Researcher: The toxin CcdB from a Geminicoccaceae bacterium presents a surface where greasy side chains lie among acidic and basic ones. How does a helical minibinder cover the first kind while satisfying the second?
Target: MKQFDIVRYESTFGLVIESDLIPKERWVLVAPLIRNLPRAGALNPVIPVAGIDHVLHIRSMASVRRDALEDTGENVIDSRDAVIRAVDFLICGI
Starting binder: MSLALLVAVISLYQDETGDGKFVYDMIKKNGGEISDEFVEKFRKKLLKYLKKRLEKRGIPKKKIKKVLKKISKQIKPVLEILAEEYKEAVNN

Predicted structure:
Amino acid sequence: MKQFDIVRYESTFGLVIESDLIPKERWVLVAPLIRNLPRAGALNPVIPVAGIDHVLHIRSMASVRRDALEDTGENVIDSRDAVIRAVDFLICGI
Amino acid sequence: MSLALLVAVISLYQDETGDGKFVYDMIKKNGGEISDEFVEKFRKKLLKYLKKRLEKRGIPKKKIKKVLKKISKQIKPVLEILAEEYKEAVNN
Repeated sequence: MKQFDIVRYESTFGLVIESDLIPKERWVLVAPLIRNLPRAGALNPVIPVAGIDHVLHIRSMASVRRDALEDTGENVIDSRDAVIRAVDFLICGI
Repeated sequence: MSLALLVAVISLYQDETGDGKFVYDMIKKNGGEISDEFVEKFRKKLLKYLKKRLEKRGIPKKKIKKVLKKISKQIKPVLEILAEEYKEAVNN
């Protein structure tokens, strides 16, 4: 399980936020990817999951048990800058 | 500022700068222990990098100073938590 992997928690896709250098044996930091959520621009960027647009809800990121996650095999490294920008805006309260 | 958000900041700093090897290599070399010297060195690098990136985003200087001050205070506690997680992973 690598940074920017798309995973599934129950019926919801998630994006792995933690660096590959942080152990993910029990807990993984994940932000939800939600269809049909109104986009708020840079704070909630659009990320394609298997060609279907989802909205990254960075504010709702949380540690989730590793054994509750299913790997989809998709990784969205191309969205890296959009994710970094969303985190930058979140820490600044924008 | 939440622990999850601070971990995300550190993770994304490591990924973009390539300095992630430095953080976890130092923790690994010391058996999961971190020194005050390491914490201060990491704090300086992270804050310098974040300042430049937030300026590039066009965020007002006053807000940047406030954010960096908050993060600076929390660097040591977050690094201690990550070092403990590393110790647990190595011991298993």

Modeller: The structures here are computed, and so is each shift in binding; no measurement confirms them. Binder helices 1 and 3 meet the target helix that carries R80, I84, D88 and I91, while helix 1 also reaches a strand bearing E18.

Researcher: The first step is R to Y at position 53, in binder helix 3. What happens?

Modeller: Predicted affinity decreases sharply, so the starting design stays. R53 lies against target I84 and D88 and forms a salt bridge with D88. Tyrosine cannot supply that charge, though the variant has no reliable placement from which to confirm the cause.

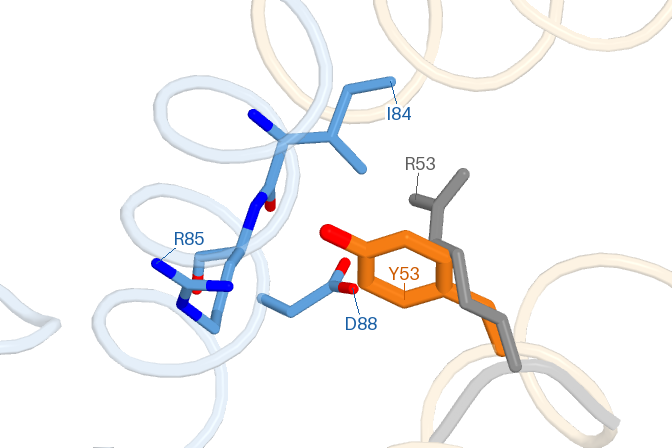
R to Y at position 53, overlaid on the earlier pose near target I84, R85 and D88, with the old side chain gray, the new orange and the target blue. Dashes in these pictures mark polar contacts in a single prediction; some don't hold up in repeat predictions, and the text doesn't count them.

Researcher: What about A to N at position 4, in helix 1?

Modeller: That is predicted to be beneficial, and it becomes the best design so far. Alanine only grazes target L29 and M61. Asparagine rests on both and hydrogen-bonds to the M61 backbone, so the added reach and polar tip may both help. Binder Y86 also picks up target P23, while V9 loses target I91.

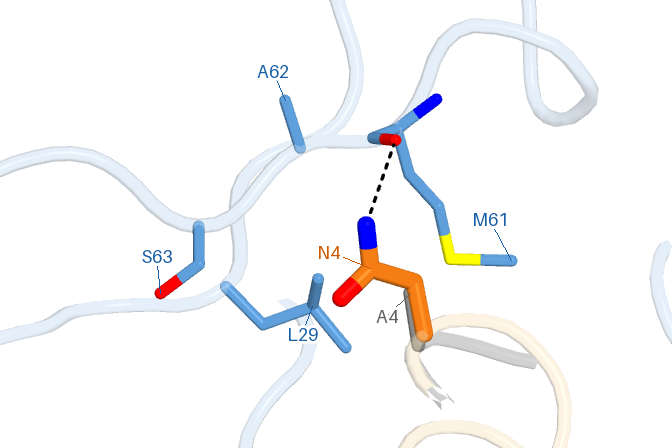
A to N at position 4, with target L29, M61, A62 and S63.

Researcher: Next come L to Y at position 12, E to F at 16, V to A at 23 and L to R at 50.

Modeller: The set brings a large predicted loss and is dropped. Binder L12 sits on target F4, I84 and V87, and E16 on I84; the other two have no stable contact. Aromatic rings might crowd that patch, but the complex is too uncertain to blame any one mutation.

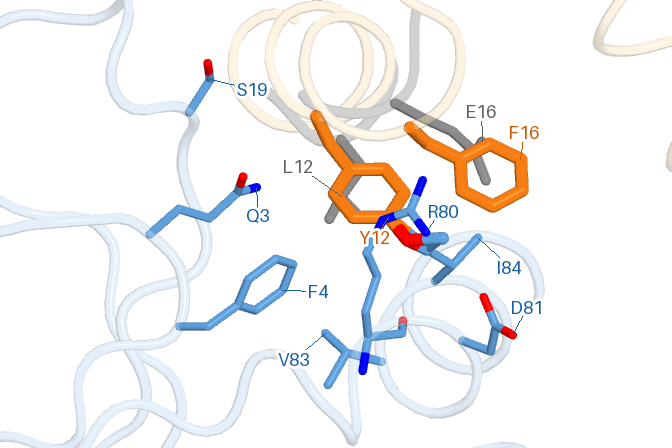
L to Y at position 12 and E to F at 16, near target F4, R80 and I84.

Researcher: And R to M at position 53?

Modeller: It is predicted to weaken binding and is not kept. Methionine holds no lasting contact with the target, giving up I84 and the D88 salt bridge, and binder L54 loses D88 too. With tyrosine also failing here, I infer that the positive charge matters.

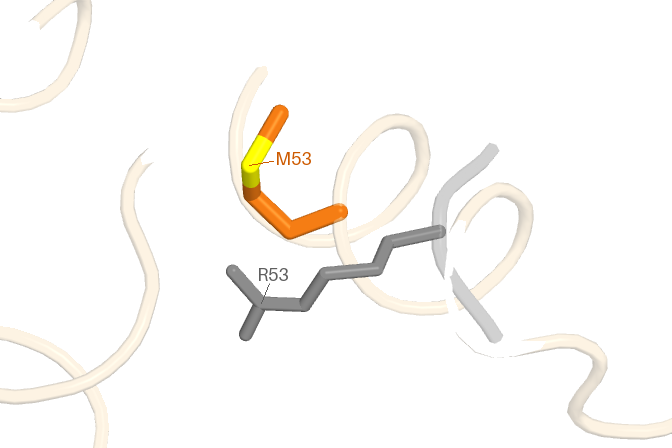
R to M at position 53, with the old binder overlaid on the new pose and no target residue near enough to draw.

Researcher: How about L to I at position 12, E to D at 16, V to I at 23 and I to F at 27?

Modeller: Together they are predicted to boost binding, and all four join N4 in the best design so far. Binder I12 keeps target I84 and V87 but releases F4. D16 trades packing against I84 for a salt bridge with target R80. In helix 2, F27 newly reaches target I22, while I23 makes no regular contact. The charge pair and the ring are both plausible contributors, but neither is isolated.

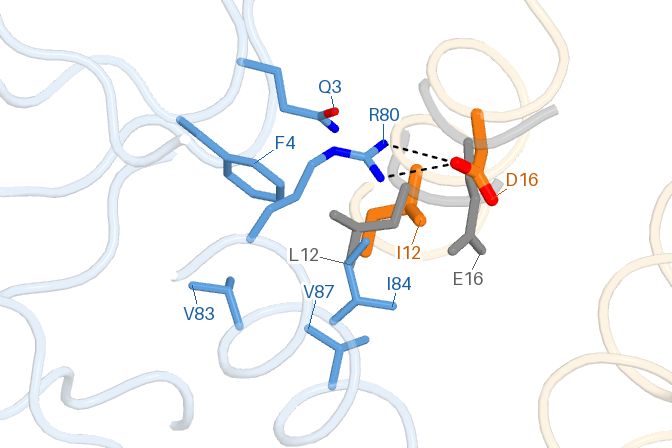
L to I at position 12 and E to D at 16, with target F4, R80, I84 and V87.

Researcher: Take D to A at position 15, L to M at 54, Y to Q at 86 and A to S at 89.

Modeller: This combination is predicted to be deleterious and is discarded. Binder A15 loses the salt bridge to target R80, though its backbone hydrogen-bonds there and it touches F4. M54 retains target C92 but not D88 or I91. Q86 stays marginal, and S89 hydrogen-bonds to target E25. The new contacts apparently do not offset the lost ones.

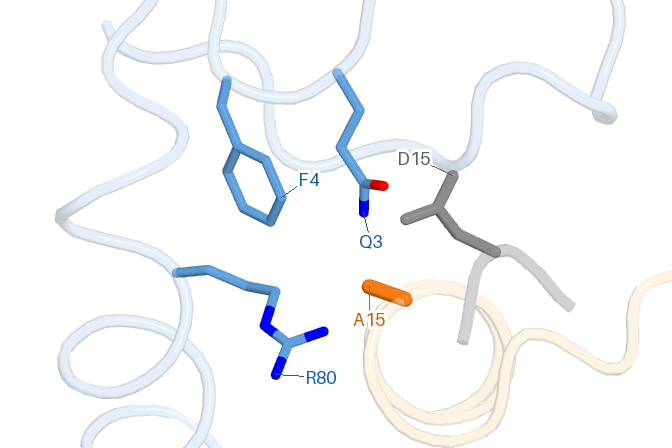
D to A at position 15, with target Q3, F4 and R80.

Researcher: What does D to S at position 15 do alone?

Modeller: It is predicted to be neutral, so D15 stays. Aspartate touches target Q3 and pairs with R80; serine hydrogen-bonds to both. This salt bridge seems dispensable, perhaps because binder D16 also pairs with R80.

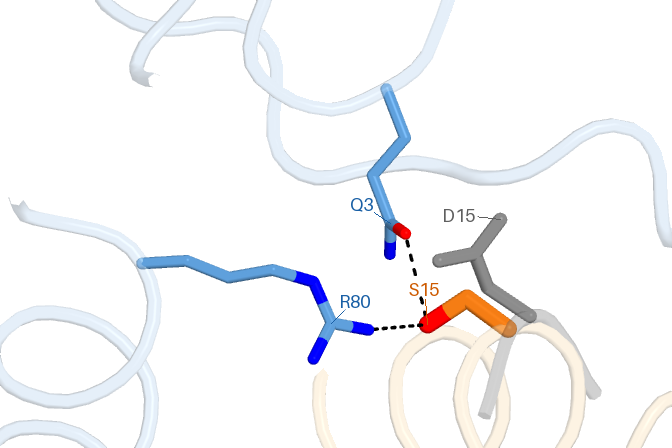
D to S at position 15, with target Q3 and R80.

Researcher: And L to A at position 54, in helix 3?

Modeller: Predicted affinity falls steeply, and leucine is retained. L54 covers target D88, I91 and C92, whereas alanine keeps hold of none, and binder L50 also loses I91. This single mutation suggests that the patch needs a side chain long enough to fill it.

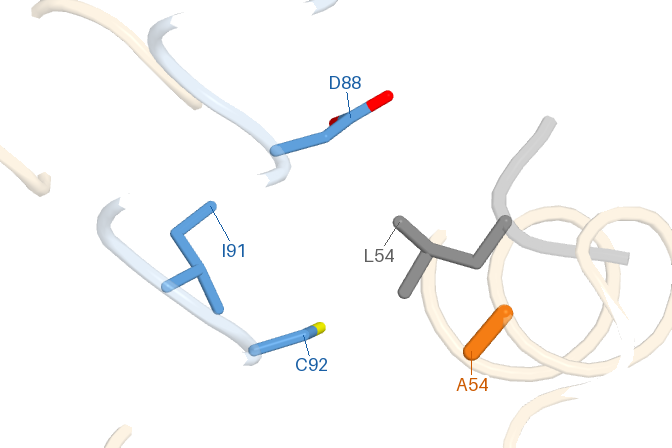
L to A at position 54, with target D88, I91 and C92.

Researcher: Now N to P at position 4, S to A at 11, D to G at 15 and K to F at 21.

Modeller: Predicted affinity is about unchanged, and none is adopted. Binder P4 loses the hydrogen bond to target M61, and G15 only skims Q3 and R80. A11 loses the bond to target I17 but still touches E18, and its backbone bonds to Q3. Binder position 21 stays clear. The contacts don't explain why these losses cost so little, and they caution against treating the N4 bond as essential.

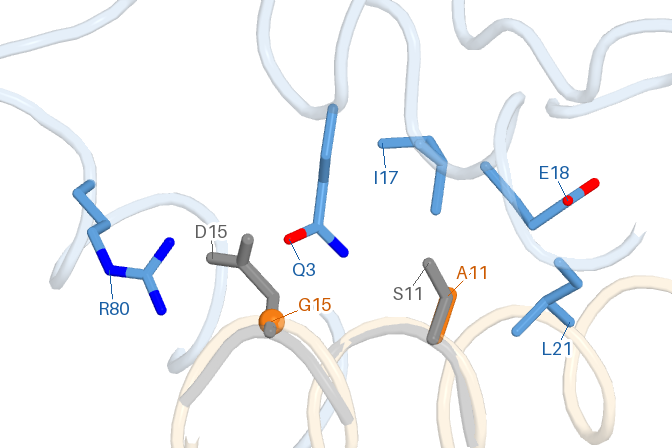
S to A at position 11 and D to G at 15, with target Q3, I17, E18 and R80.

Researcher: What of M to F at position 1, L to K at 5, D to Y at 16 and Y to D at 86?

Modeller: They are predicted to diminish binding greatly and are set aside. Binder F1 still meets target I91, but K5 keeps only L90, losing M61 and I91. Y16 forfeits the R80 salt bridge, D86 is out of contact, and binder L54 slips off I91. Putting a charge on a hydrophobic patch could be costly, as could losing the acid at 16.

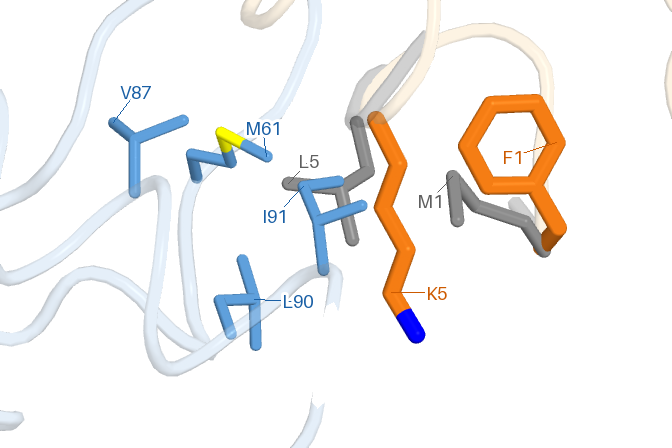
L to K at position 5 and M to F at 1, with target M61, L90 and I91.

Researcher: Consider L to A at position 5, S to A at 11, G to P at 20 and V to T at 67.

Modeller: The predicted effect is neutral, leaving the best design so far in place. Binder A5 hardly reaches target M61, L90 and I91. A11 gives up its hydrogen bonds but lies against target E18 and L21. P20 is away from the target, and T67 preserves contact with I91 and C92. Small side chains seem tolerable at 5 and 11, at least in this company.

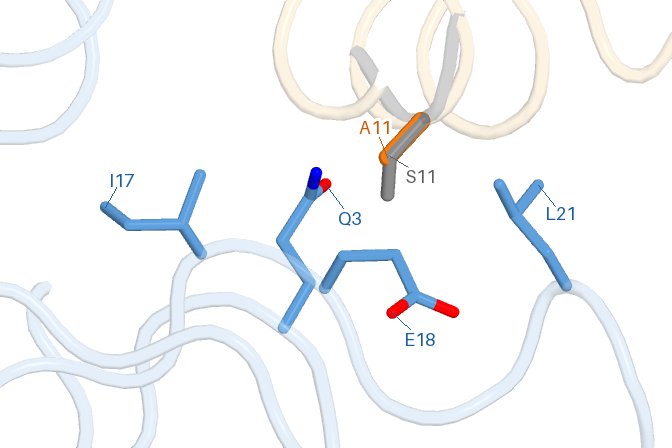
S to A at position 11, with target Q3, I17, E18 and L21.

Researcher: Then N to L at position 4, Y to W at 24, I to M at 59 and K to V at 63?

Modeller: A heavy predicted loss rules that set out. Binder L4 touches target L29 and A62 but loses M61 and its hydrogen bond. W24 keeps target P23, M59 loses F89, and V63 nearly leaves C92. Binder D15 also swaps target Q3 and R80 for S19. Both ends of the interface change, so the cause cannot be assigned.

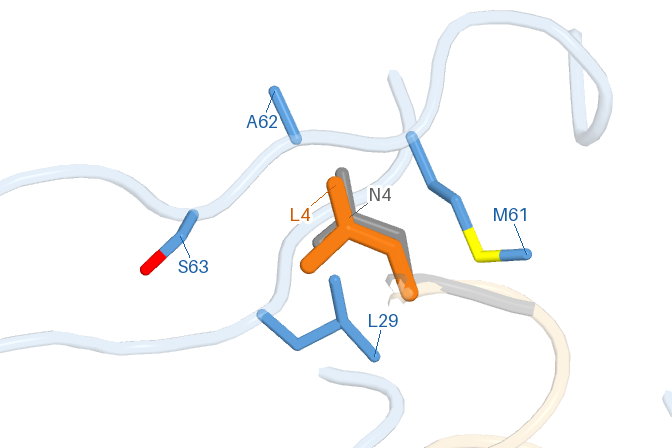
N to L at position 4, with target L29, M61, A62 and S63.

Researcher: What about V to T at position 67 by itself, in helix 4?

Modeller: Predicted binding holds roughly level, and valine stays. Threonine has a similar shape, keeps target I91 and C92, and adds a hydrogen bond to the I91 backbone, while binder K63 loses C92. The new bond may only repay the cost of taking a hydroxyl out of water.

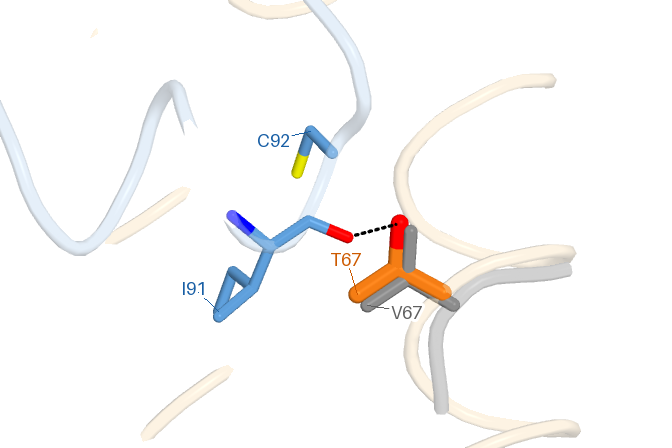
V to T at position 67, with target I91 and C92.

Researcher: And L to A at position 5 alone?

Modeller: That too is predicted to be neutral and is not carried forward. Leucine's packing against target M61, L90 and I91 dwindles to a light touch, so its bulk appears optional. If lysine here contributed to the earlier predicted loss, its charge is a likelier reason than the missing packing.

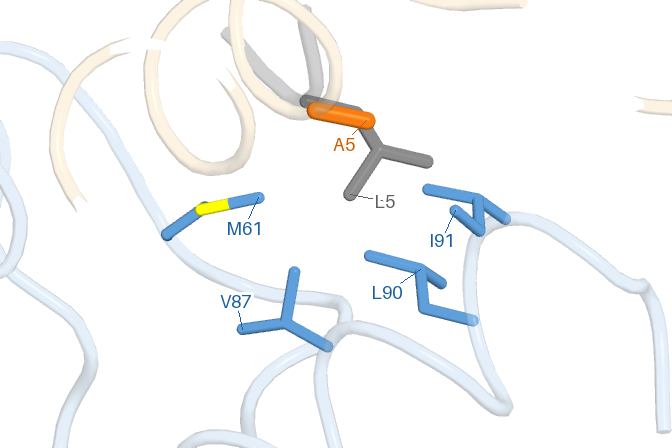
L to A at position 5, with target M61, V87, L90 and I91.

Researcher: How does R to A at position 57, in helix 3, fare?

Modeller: Predicted affinity decreases, so arginine remains. R57 forms salt bridges with target D81 and D88 and lies along R85, despite their like charges. Alanine just brushes D88, and binder L50 and I59 lose target I91 and I94, respectively. Attraction to the acids probably outweighs the nearby repulsion.

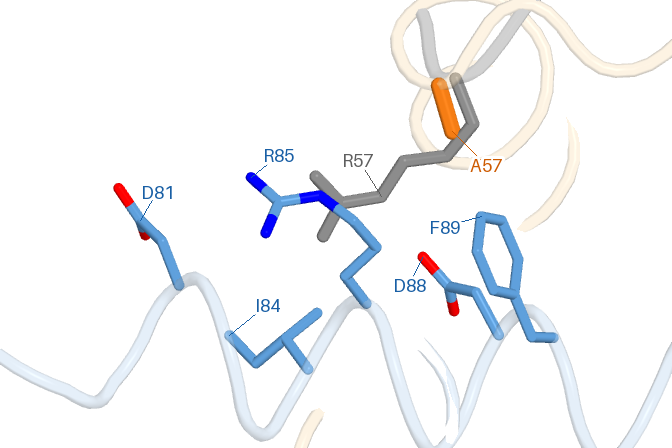
R to A at position 57, with target D81, R85 and D88.

Researcher: What about Y to E at position 24, in helix 2?

Modeller: No real change in binding is predicted, and tyrosine stays. Its ring rests on target P23, a contact glutamate does not keep, while binder L82 gains target I22. The ring probably contributes little.

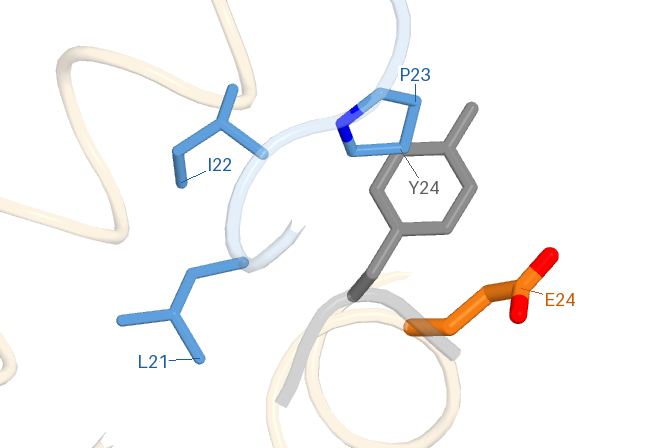
Y to E at position 24, with target L21, I22 and P23.

Researcher: And K to Y at position 21, in a binder loop?

Modeller: It is predicted to be neutral and is left out. Neither side chain engages the target consistently, so the ring presumably has nothing to pack against.

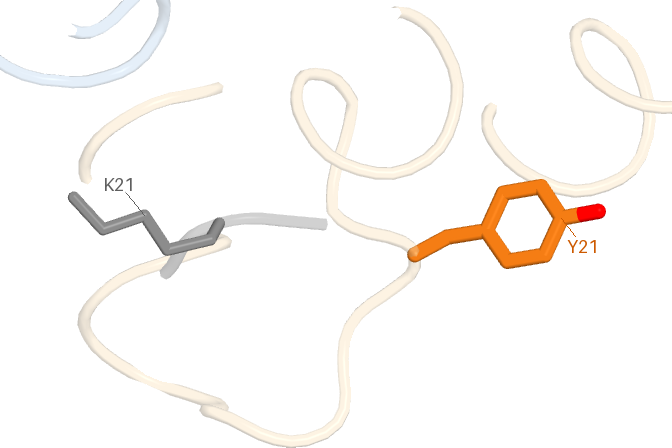
K to Y at position 21, with the old binder overlaid on the new pose and no target residue near enough to draw.

Researcher: Which design is best overall?

Modeller: The one from step five, carrying N4, I12, D16, I23 and F27. It shows a large predicted gain over the start, with a confidently modelled interface.
Final binder: MSLNLLVAVISIYQDDTGDGKFIYDMFKKNGGEISDEFVEKFRKKLLKYLKKRLEKRGIPKKKIKKVLKKISKQIKPVLEILAEEYKEAVNN

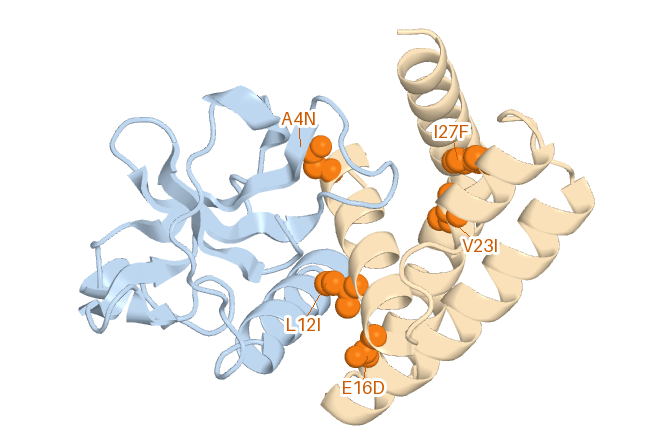
The whole final complex, with the target pale blue, the binder pale orange and side chains that differ from the start as orange spheres.

Researcher: So what does this target want from a binder?

Modeller: The predictions favor arginines at binder positions 53 and 57, facing target D88 and D81, and leucine at 54, filling the surface by I91 and C92. Single mutations support each of these. They also favor asparagine over alanine at 4, beside target L29 and M61. As a group, they favor I12 on target I84 and V87, D16 opposite R80 and F27 against I22, along with I23.

Binder positions 5, 15, 21, 24 and 67 tolerate the single substitutions tried. Avoid removing either arginine's charge or shrinking L54. On the weaker evidence of combined mutations, also avoid aromatic rings at 12 and 16 and a charge at 5.